Student: The target is dihydroneopterin aldolase from Geminicoccus: MRDRQIIRLKGLVLDLAIGVFDDEHGRTQPVEIEVEAWRDAGAFTSGRYQDCLDYHRLFTHLTEVWPTRPHQALLESWAEDLIVFVLEDPQVEGCRVRLAKLAIYGGRAVPEVEIIRHRAGLRPAADRRA

The starting nanobody is: QVQLVETGGGLVQAGGSLRLSCAASGNISSFNILGWYRQAPGKQRELVAAISSSGYTNYADSVQGRFTISRDNAKNAVYLQMNSLTPEDTAVYFCNARNVIIYRGGPPYNYWGQGTQVTVSS

In silico complex, binder last:
Amino acid sequence: MRDRQIIRLKGLVLDLAIGVFDDEHGRTQPVEIEVEAWRDAGAFTSGRYQDCLDYHRLFTHLTEVWPTRPHQALLESWAEDLIVFVLEDPQVEGCRVRLAKLAIYGGRAVPEVEIIRHRAGLRPAADRRA
Amino acid sequence: QVQLVETGGGLVQAGGSLRLSCAASGNISSFNILGWYRQAPGKQRELVAAISSSGYTNYADSVQGRFTISRDNAKNAVYLQMNSLTPEDTAVYFCNARNVIIYRGGPPYNYWGQGTQVTVSS
Repeated sequence: MRDRQIIRLKGLVLDLAIGVFDDEHGRTQPVEIEVEAWRDAGAFTSGRYQDCLDYHRLFTHLTEVWPTRPHQALLESWAEDLIVFVLEDPQVEGCRVRLAKLAIYGGRAVPEVEIIRHRAGLRPAADRRA
Repeated sequence: QVQLVETGGGLVQAGGSLRLSCAASGNISSFNILGWYRQAPGKQRELVAAISSSGYTNYADSVQGRFTISRDNAKNAVYLQMNSLTPEDTAVYFCNARNVIIYRGGPPYNYWGQGTQVTVSS
């Protein structure tokens, strides 16, 4: 396994239009978002800003674009859309996205989805056969 | 507490235009998202247009290219320019202001106006 750099955006909670239940329509609810993106650590030796993974790009998209979207029922749909957005940066070799509905059960239980996606043709060394 | 008041609704012939205005009693620059929703009789309230604090906009497919949302922070107002209206645009239109980032567990802020009727006759 090569040395990798991981950037991570943690602790972001957004008020989003989501859910399949009848009482979730017409309103928003708090969703916790965590996203990681990783690449080859050697890419950072250039010192150039344009060669760095951009966590501000992730934050801006999540806070400026996502809240303008119409209602979407599934956490998985939001997670897939975020994965597509993260992988638009060609430097990203893979990412992990985690979304959690914090309030749906009054905080007594928190349903969440996590998706790990690798760019096509790149897989963790543990998954490869020698 | 913020109050939102919509104006500019009314009766208009198909093909016509209207401009809706939403005046806020509080500072709208403190909200991440401003928007317009509509509700026709017997239907759920649906998003028409939204604008973020950075000026990013999103529109319902049914109004794309005909409607334009804008905001004026100095006048503390949000607008919806509606062109090429059809009878299917007939609804009550609601102004909405939201603070979507729930930082450090604070309560979300989500305010609605009382609505203004838009009726498009054939």

All structures and binding effects here are computed predictions, not measurements.

In the binder, Ile33 rests against target Pro67, and Arg98 hydrogen-bonds to that proline's backbone. True or false: I33T with R98I weakens binding.

Tutor: False; predicted binding barely shifts, so the starting sequence remains the working design. Thr33 still meets Pro67, while Ile98 only grazes the target. Binder Val100 loses a backbone bond to target Asp15, but framework Arg45 gains a bond to target Gly26, so losses and gains may cancel.

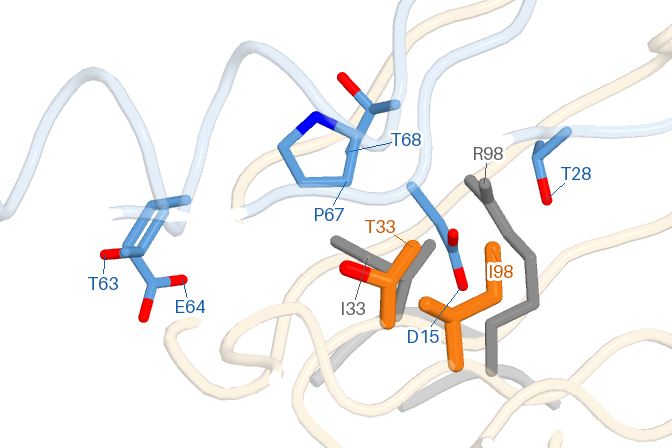
I33T and R98I near Asp15 and Pro67, with old side chains gray, new ones orange and target residues blue. Only one of the repeated predictions is pictured each time, with dashes for its possible hydrogen bonds; the description keeps to bonds found in a majority of the models.

Student: Binder Tyr56 touches target Val65, and binder Ile101 touches target Thr63. Should Y56R and I101Y go into affinity maturation?

Tutor: No; they seem to undermine predicted binding severely. No reliable pose emerges. Arginine may suit the nonpolar valine poorly, or tyrosine may crowd Thr63.

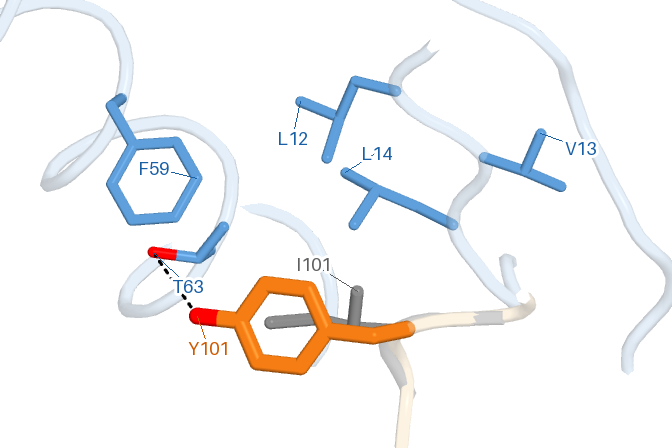
I101Y near target Phe59 and Thr63.

Student: Does I101Y improve recognition when paired with I33K, which replaces a contact with target Pro67?

Tutor: No, modelled recognition worsens greatly, and the binder's placement is uncertain. Recurrence makes I101Y suspect, though lysine's charge beside the proline ring could also hurt.

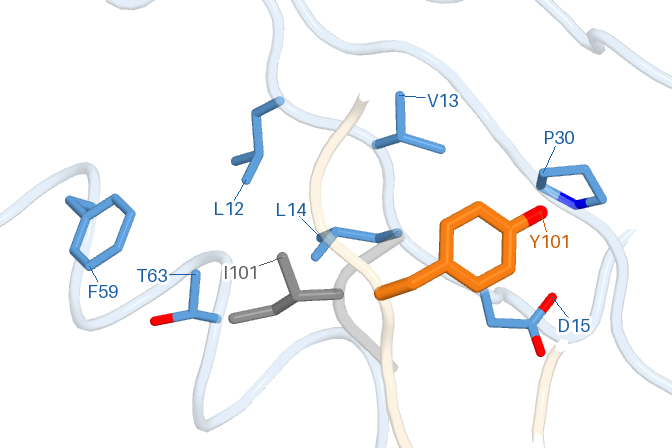
I101Y near target Leu14, Phe59 and Thr63.

Student: Binder Ala50 lies against target Thr68, while Val100 pairs backbones with target Asp15 and touches Pro67. What happens with A50H and V100K?

Tutor: Binding is expected to deteriorate. The new contacts are unresolved, but both larger, more polar side chains may fit badly where compact nonpolar ones sit.

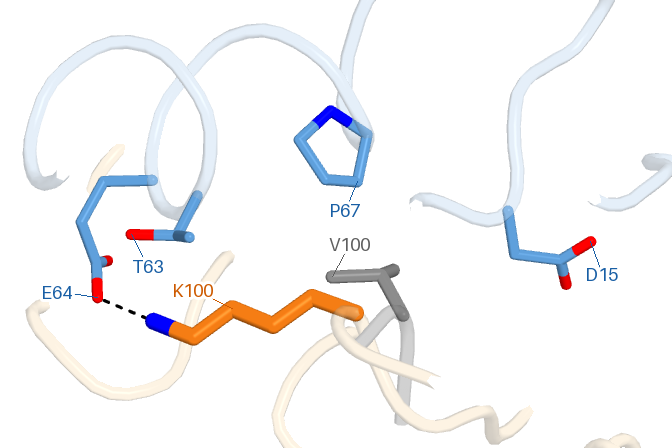
V100K near target Asp15 and Pro67.

Student: Binder Ser53 hydrogen-bonds to target Glu64. Binder Ile102 pairs backbones with target Val13 and touches Asp15 and Pro30. Tell me plainly whether S53V and I102P, plus Y56P at the Val65 contact, help or harm.

Tutor: They harm predicted binding badly, leaving no dependable pose. Proline lacks a backbone amide hydrogen and restricts loop shape, which could spoil pairing with the target strand.

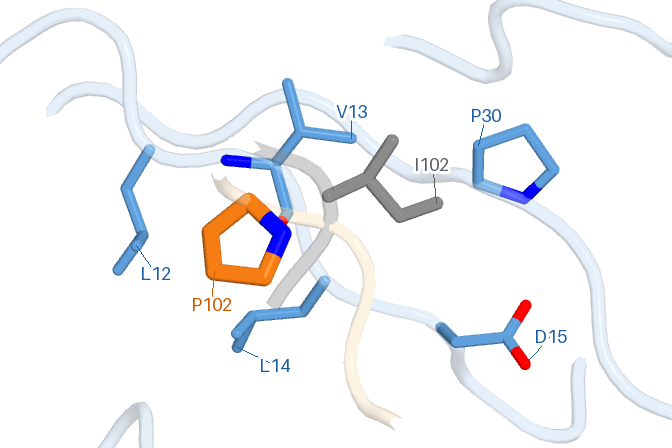
I102P near target Val13, Asp15 and Pro30.

Student: A50T, Y56H and I102V more gently alter the contacts with target Thr68, Val65 and Val13. True or false: they weaken binding.

Tutor: True, computed binding weakens. Without a trustworthy pose, I can only suggest that threonine crowds Thr68, or that histidine and valine cover too little nonpolar surface.

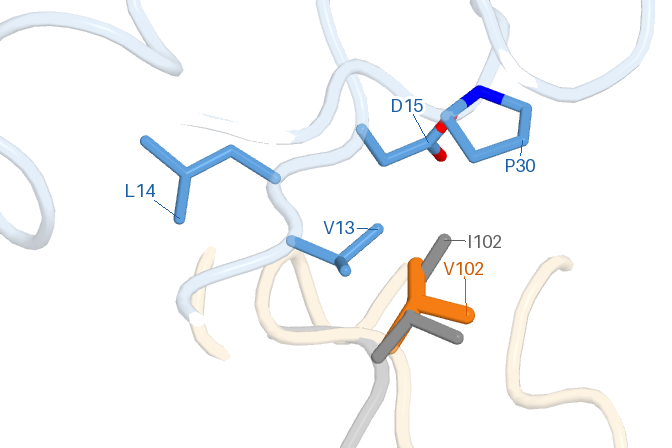
I102V near target Val13 and Pro30.

Student: Binder Asn58 touches and hydrogen-bonds to target Thr68. Should N58D go forward, together with I102P at the strand contact?

Tutor: No; predicted binding falls sharply, with no convincing placement. Proline again may disrupt strand pairing, although the added negative charge could contribute.

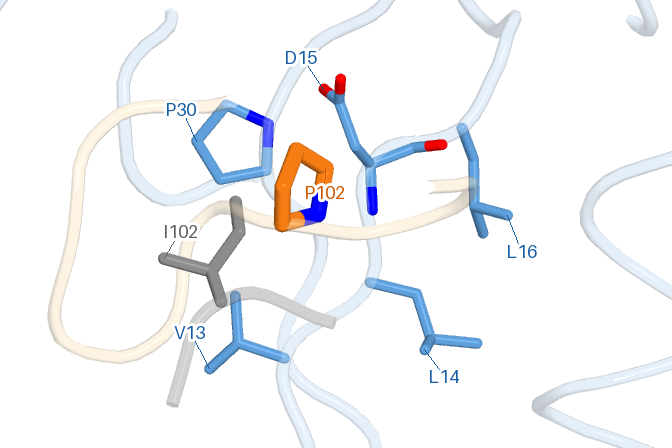
I102P near target Val13 and Asp15, with the variant laid onto the earlier design's pose.

Student: Binder Pro108 only brushes target Asp15. Does P108M improve recognition alongside S53K, which replaces a serine bonded to target Glu64?

Tutor: Yes, predicted recognition improves, and this becomes the working design. Met108 settles against target Asp15 and Pro30, which binder Ile102 relinquishes, and binder Arg98 gains a bond to Asp15's backbone. Lys53 hardly reaches Glu64. Methionine's long, flexible side chain may more than repay the lost hydrogen bonds, but neither replacement is tested alone.

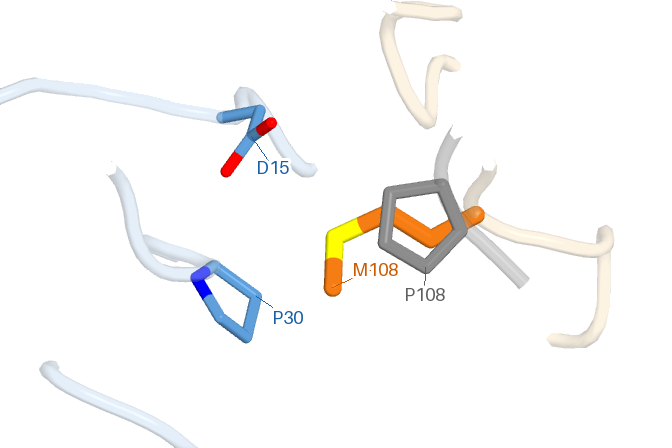
P108M near target Asp15 and Pro30.

Student: In the binder, Ala50 meets target Thr68, Ser52 bonds to target Glu64, and Asn110 skims target Asp15 and Thr28. What happens with A50G, S52N and N110S?

Tutor: Modelled binding deteriorates greatly. Asn52 bonds to Glu64's backbone, but Gly50 and Ser110 make no lasting contact. Binder Tyr56 also loses its contact with Thr68, and binder Ser54 its backbone bond to Glu64, suggesting a looser hold on this helix.

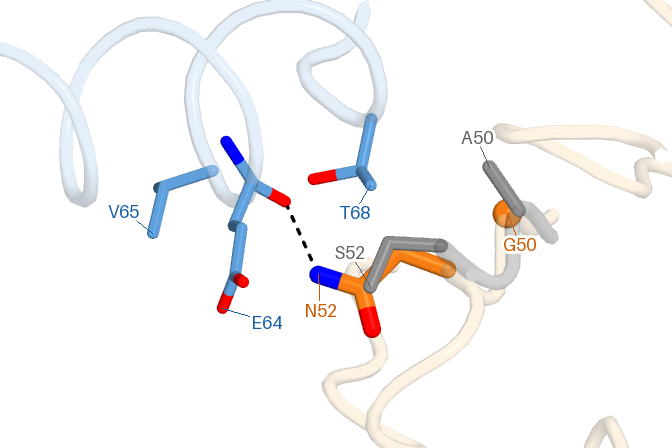
S52N and A50G near target Glu64 and Thr68.

Student: Binder Asn99 grazes target Asp15. Binder Ile102, still paired with Val13, now touches target Leu12, Phe59 and Thr63. Do N99D and I102Y help or harm?

Tutor: They help, by prediction, and both join the working design. Tyr102 keeps the backbone pairing, lies across target Val13, Leu14, Asp15 and Pro30, and hydrogen-bonds to Asp15. Asp99 remains peripheral, and binder Met108 leaves Pro30. A broad ring with a polar tip plausibly suits this mixed surface, though Asp99 may contribute.

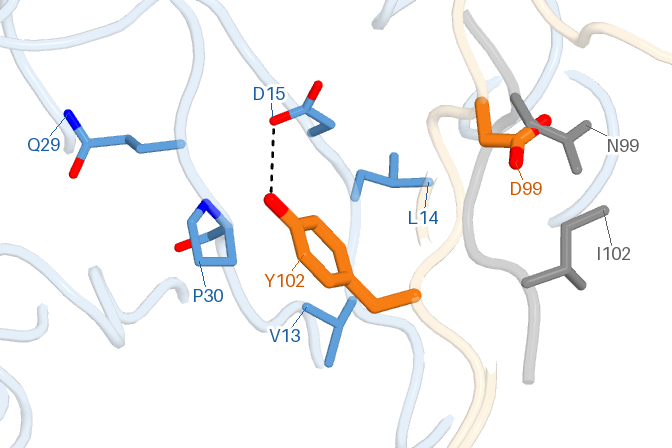
I102Y and N99D near target Val13, Asp15 and Pro30, with the old binder laid onto the new pose.

Student: Y102D replaces that ring, and Y56R replaces the one against target Val65 and Thr68. True or false: binding weakens.

Tutor: True, it is predicted to become far weaker, with no credible pose. Both aromatic surfaces disappear, and Asp102 might repel target Asp15.

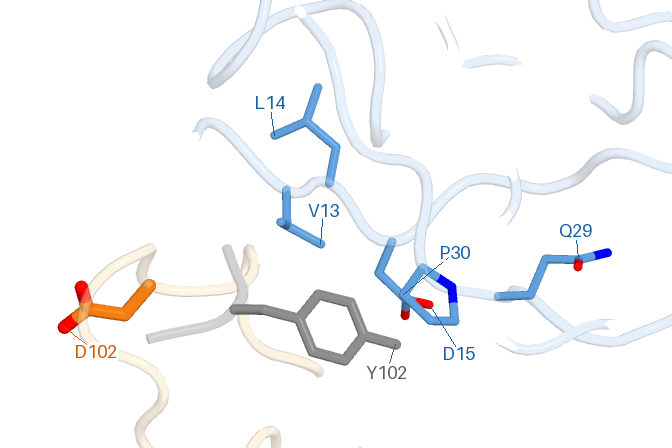
Y102D near target Val13, Asp15 and Pro30.

Student: Should S52T and Y56D go into affinity maturation? The serine bonds to target Glu64, and the tyrosine covers Val65 and Thr68.

Tutor: No; computed binding suffers heavily, and the contacts cannot be assigned. Aspartate probably sacrifices ring packing while bringing negative charge near Glu64. Threonine's share is unknown.

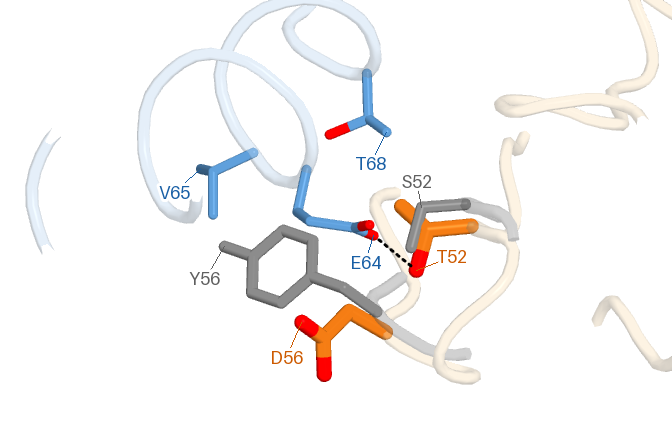
S52T and Y56D near target Glu64, Val65 and Thr68.

Student: Binder Ile33 touches target Pro67, Ser52 still bonds to Glu64, and binder Tyr109 has no stable target contact. Do I33V, S52H and Y109E improve recognition?

Tutor: Yes, modelled recognition improves, and the working design takes all three. His52 bonds to target Thr63's backbone while resting against Glu64. Val33 makes only glancing contact, and Glu109 nothing steady. Binder Ser54 trades its backbone bond to Glu64 for packing, and framework Arg45 gains bonds to target Gly26. Histidine's reach or the added framework contact could explain the gain.

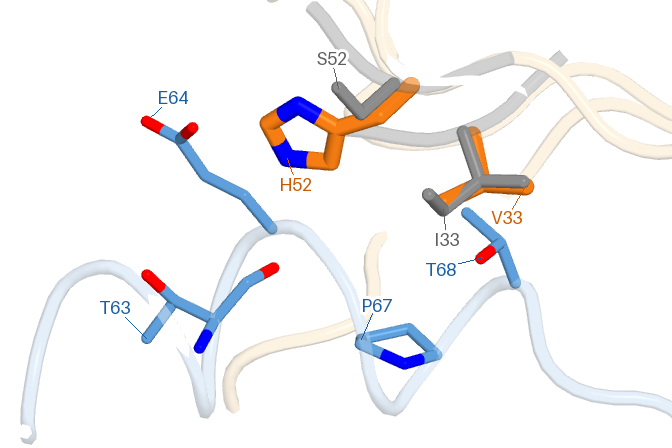
S52H and I33V near target Thr63, Glu64 and Pro67.

Student: Binder Arg98 now bonds to the backbones of target Asp15 and Pro67 and forms a salt bridge with Asp15. Binder Tyr59 brushes target Pro70. What happens with R98S and Y59M, plus Y56V at the Val65 and Thr68 contact?

Tutor: Binding is expected to deteriorate steeply, and no pose is reliable. Losing the Tyr56 ring is a likely cause. The salt bridge may matter too, although the first variant tolerates losing Arg98.

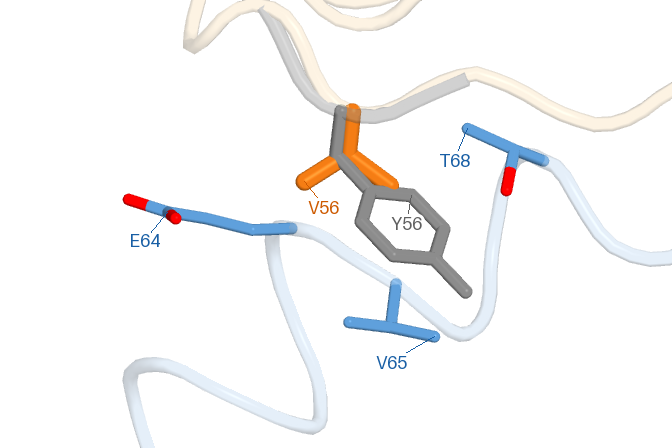
Y56V near target Val65 and Thr68.

Student: Binder Ser54 hydrogen-bonds to target Glu64, and Tyr102 to target Val13 and Asp15. Tell me plainly whether S54R with Y102W helps or harms.

Tutor: It harms predicted binding greatly, even though Arg54 forms a salt bridge with Glu64. Trp102 keeps the backbone pairing and touches Val13 and Pro30, but loses target Leu14 and Asp15. Tyrosine's shape and hydroxyl may matter more than ring size, or arginine may be too bulky here.

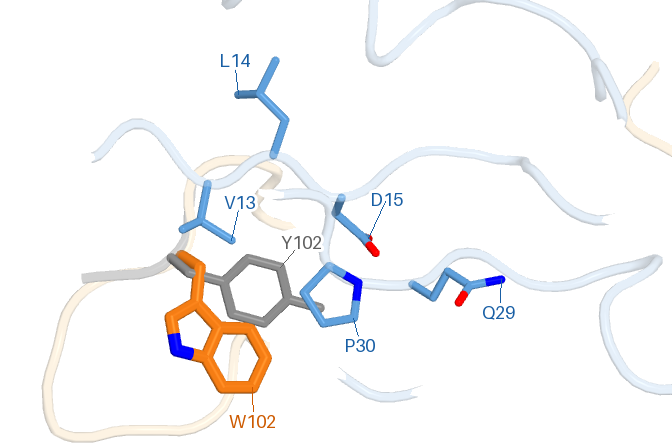
Y102W near target Val13, Asp15 and Pro30.

Student: Binder Tyr56 and Asn58 both touch target Thr68, while Val100 spans target Asp15 and Pro67. True or false: Y56G, N58G and V100D weaken binding.

Tutor: True, computed binding is much weaker, with no settled placement. The glycines remove packing surface and may loosen the loop, while Asp100 could repel Asp15.

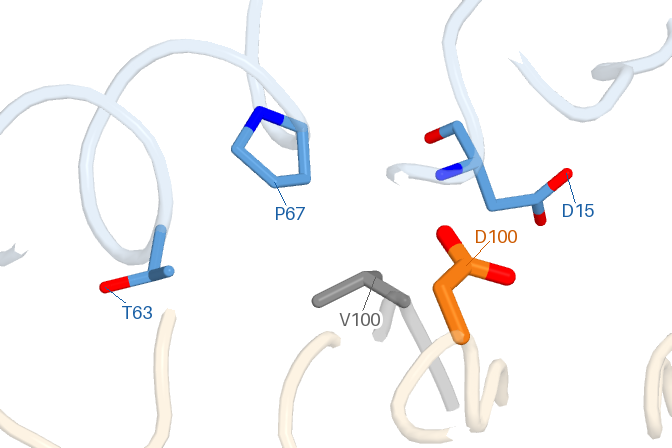
V100D near target Asp15 and Pro67, with the variant laid onto the earlier design's pose.

Student: Which design comes out best overall?

Tutor: The one carrying I33V, S52H, S53K, N99D, I102Y, P108M and Y109E: QVQLVETGGGLVQAGGSLRLSCAASGNISSFNVLGWYRQAPGKQRELVAAIHKSGYTNYADSVQGRFTISRDNAKNAVYLQMNSLTPEDTAVYFCNARDVIYYRGGPMENYWGQGTQVTVSS

Its predicted binding is far better than the starting nanobody's, with moderate confidence in the modelled interface.

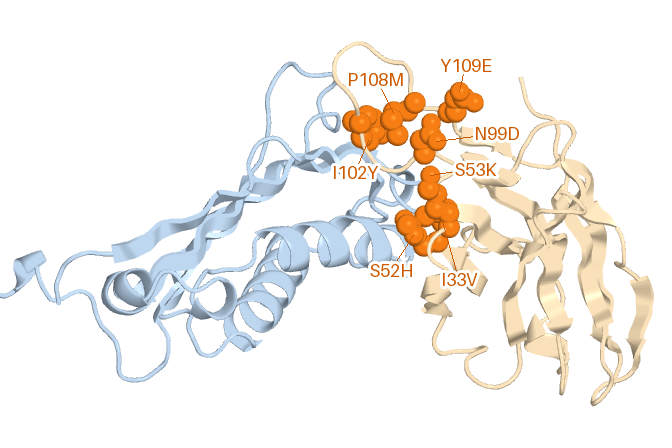
The whole final complex, with the target pale blue, the binder pale orange and side chains that differ from the start as orange spheres.

Student: What does this target want from a binder?

Tutor: The predictions favor holding a strand and a helix together. In the binder's CDR3 loop, Val100 and Tyr102 pair backbones with target Asp15 and Val13. Compact, nonpolar Val100 and Ile101 also reach the helix at Pro67 and Thr63, Tyr102 supplies a ring and a hydroxyl, and positive Arg98 complements Asp15.

In CDR2, they favor small Ala50 and aromatic Tyr56 around target Thr68 and Val65, with hydrogen-bonding His52 and Ser54 beside target Thr63 and Glu64. Framework Gln44, Arg45 and Leu47 extend the interface to target His25, Gly26 and Pro70.

They disfavor variants that replace binder Tyr56, resize Ala50, charge position 100, put tyrosine at 101, or put proline, valine, aspartate or tryptophan at 102. Because every variant combines replacements, each of these single-position preferences remains an inference.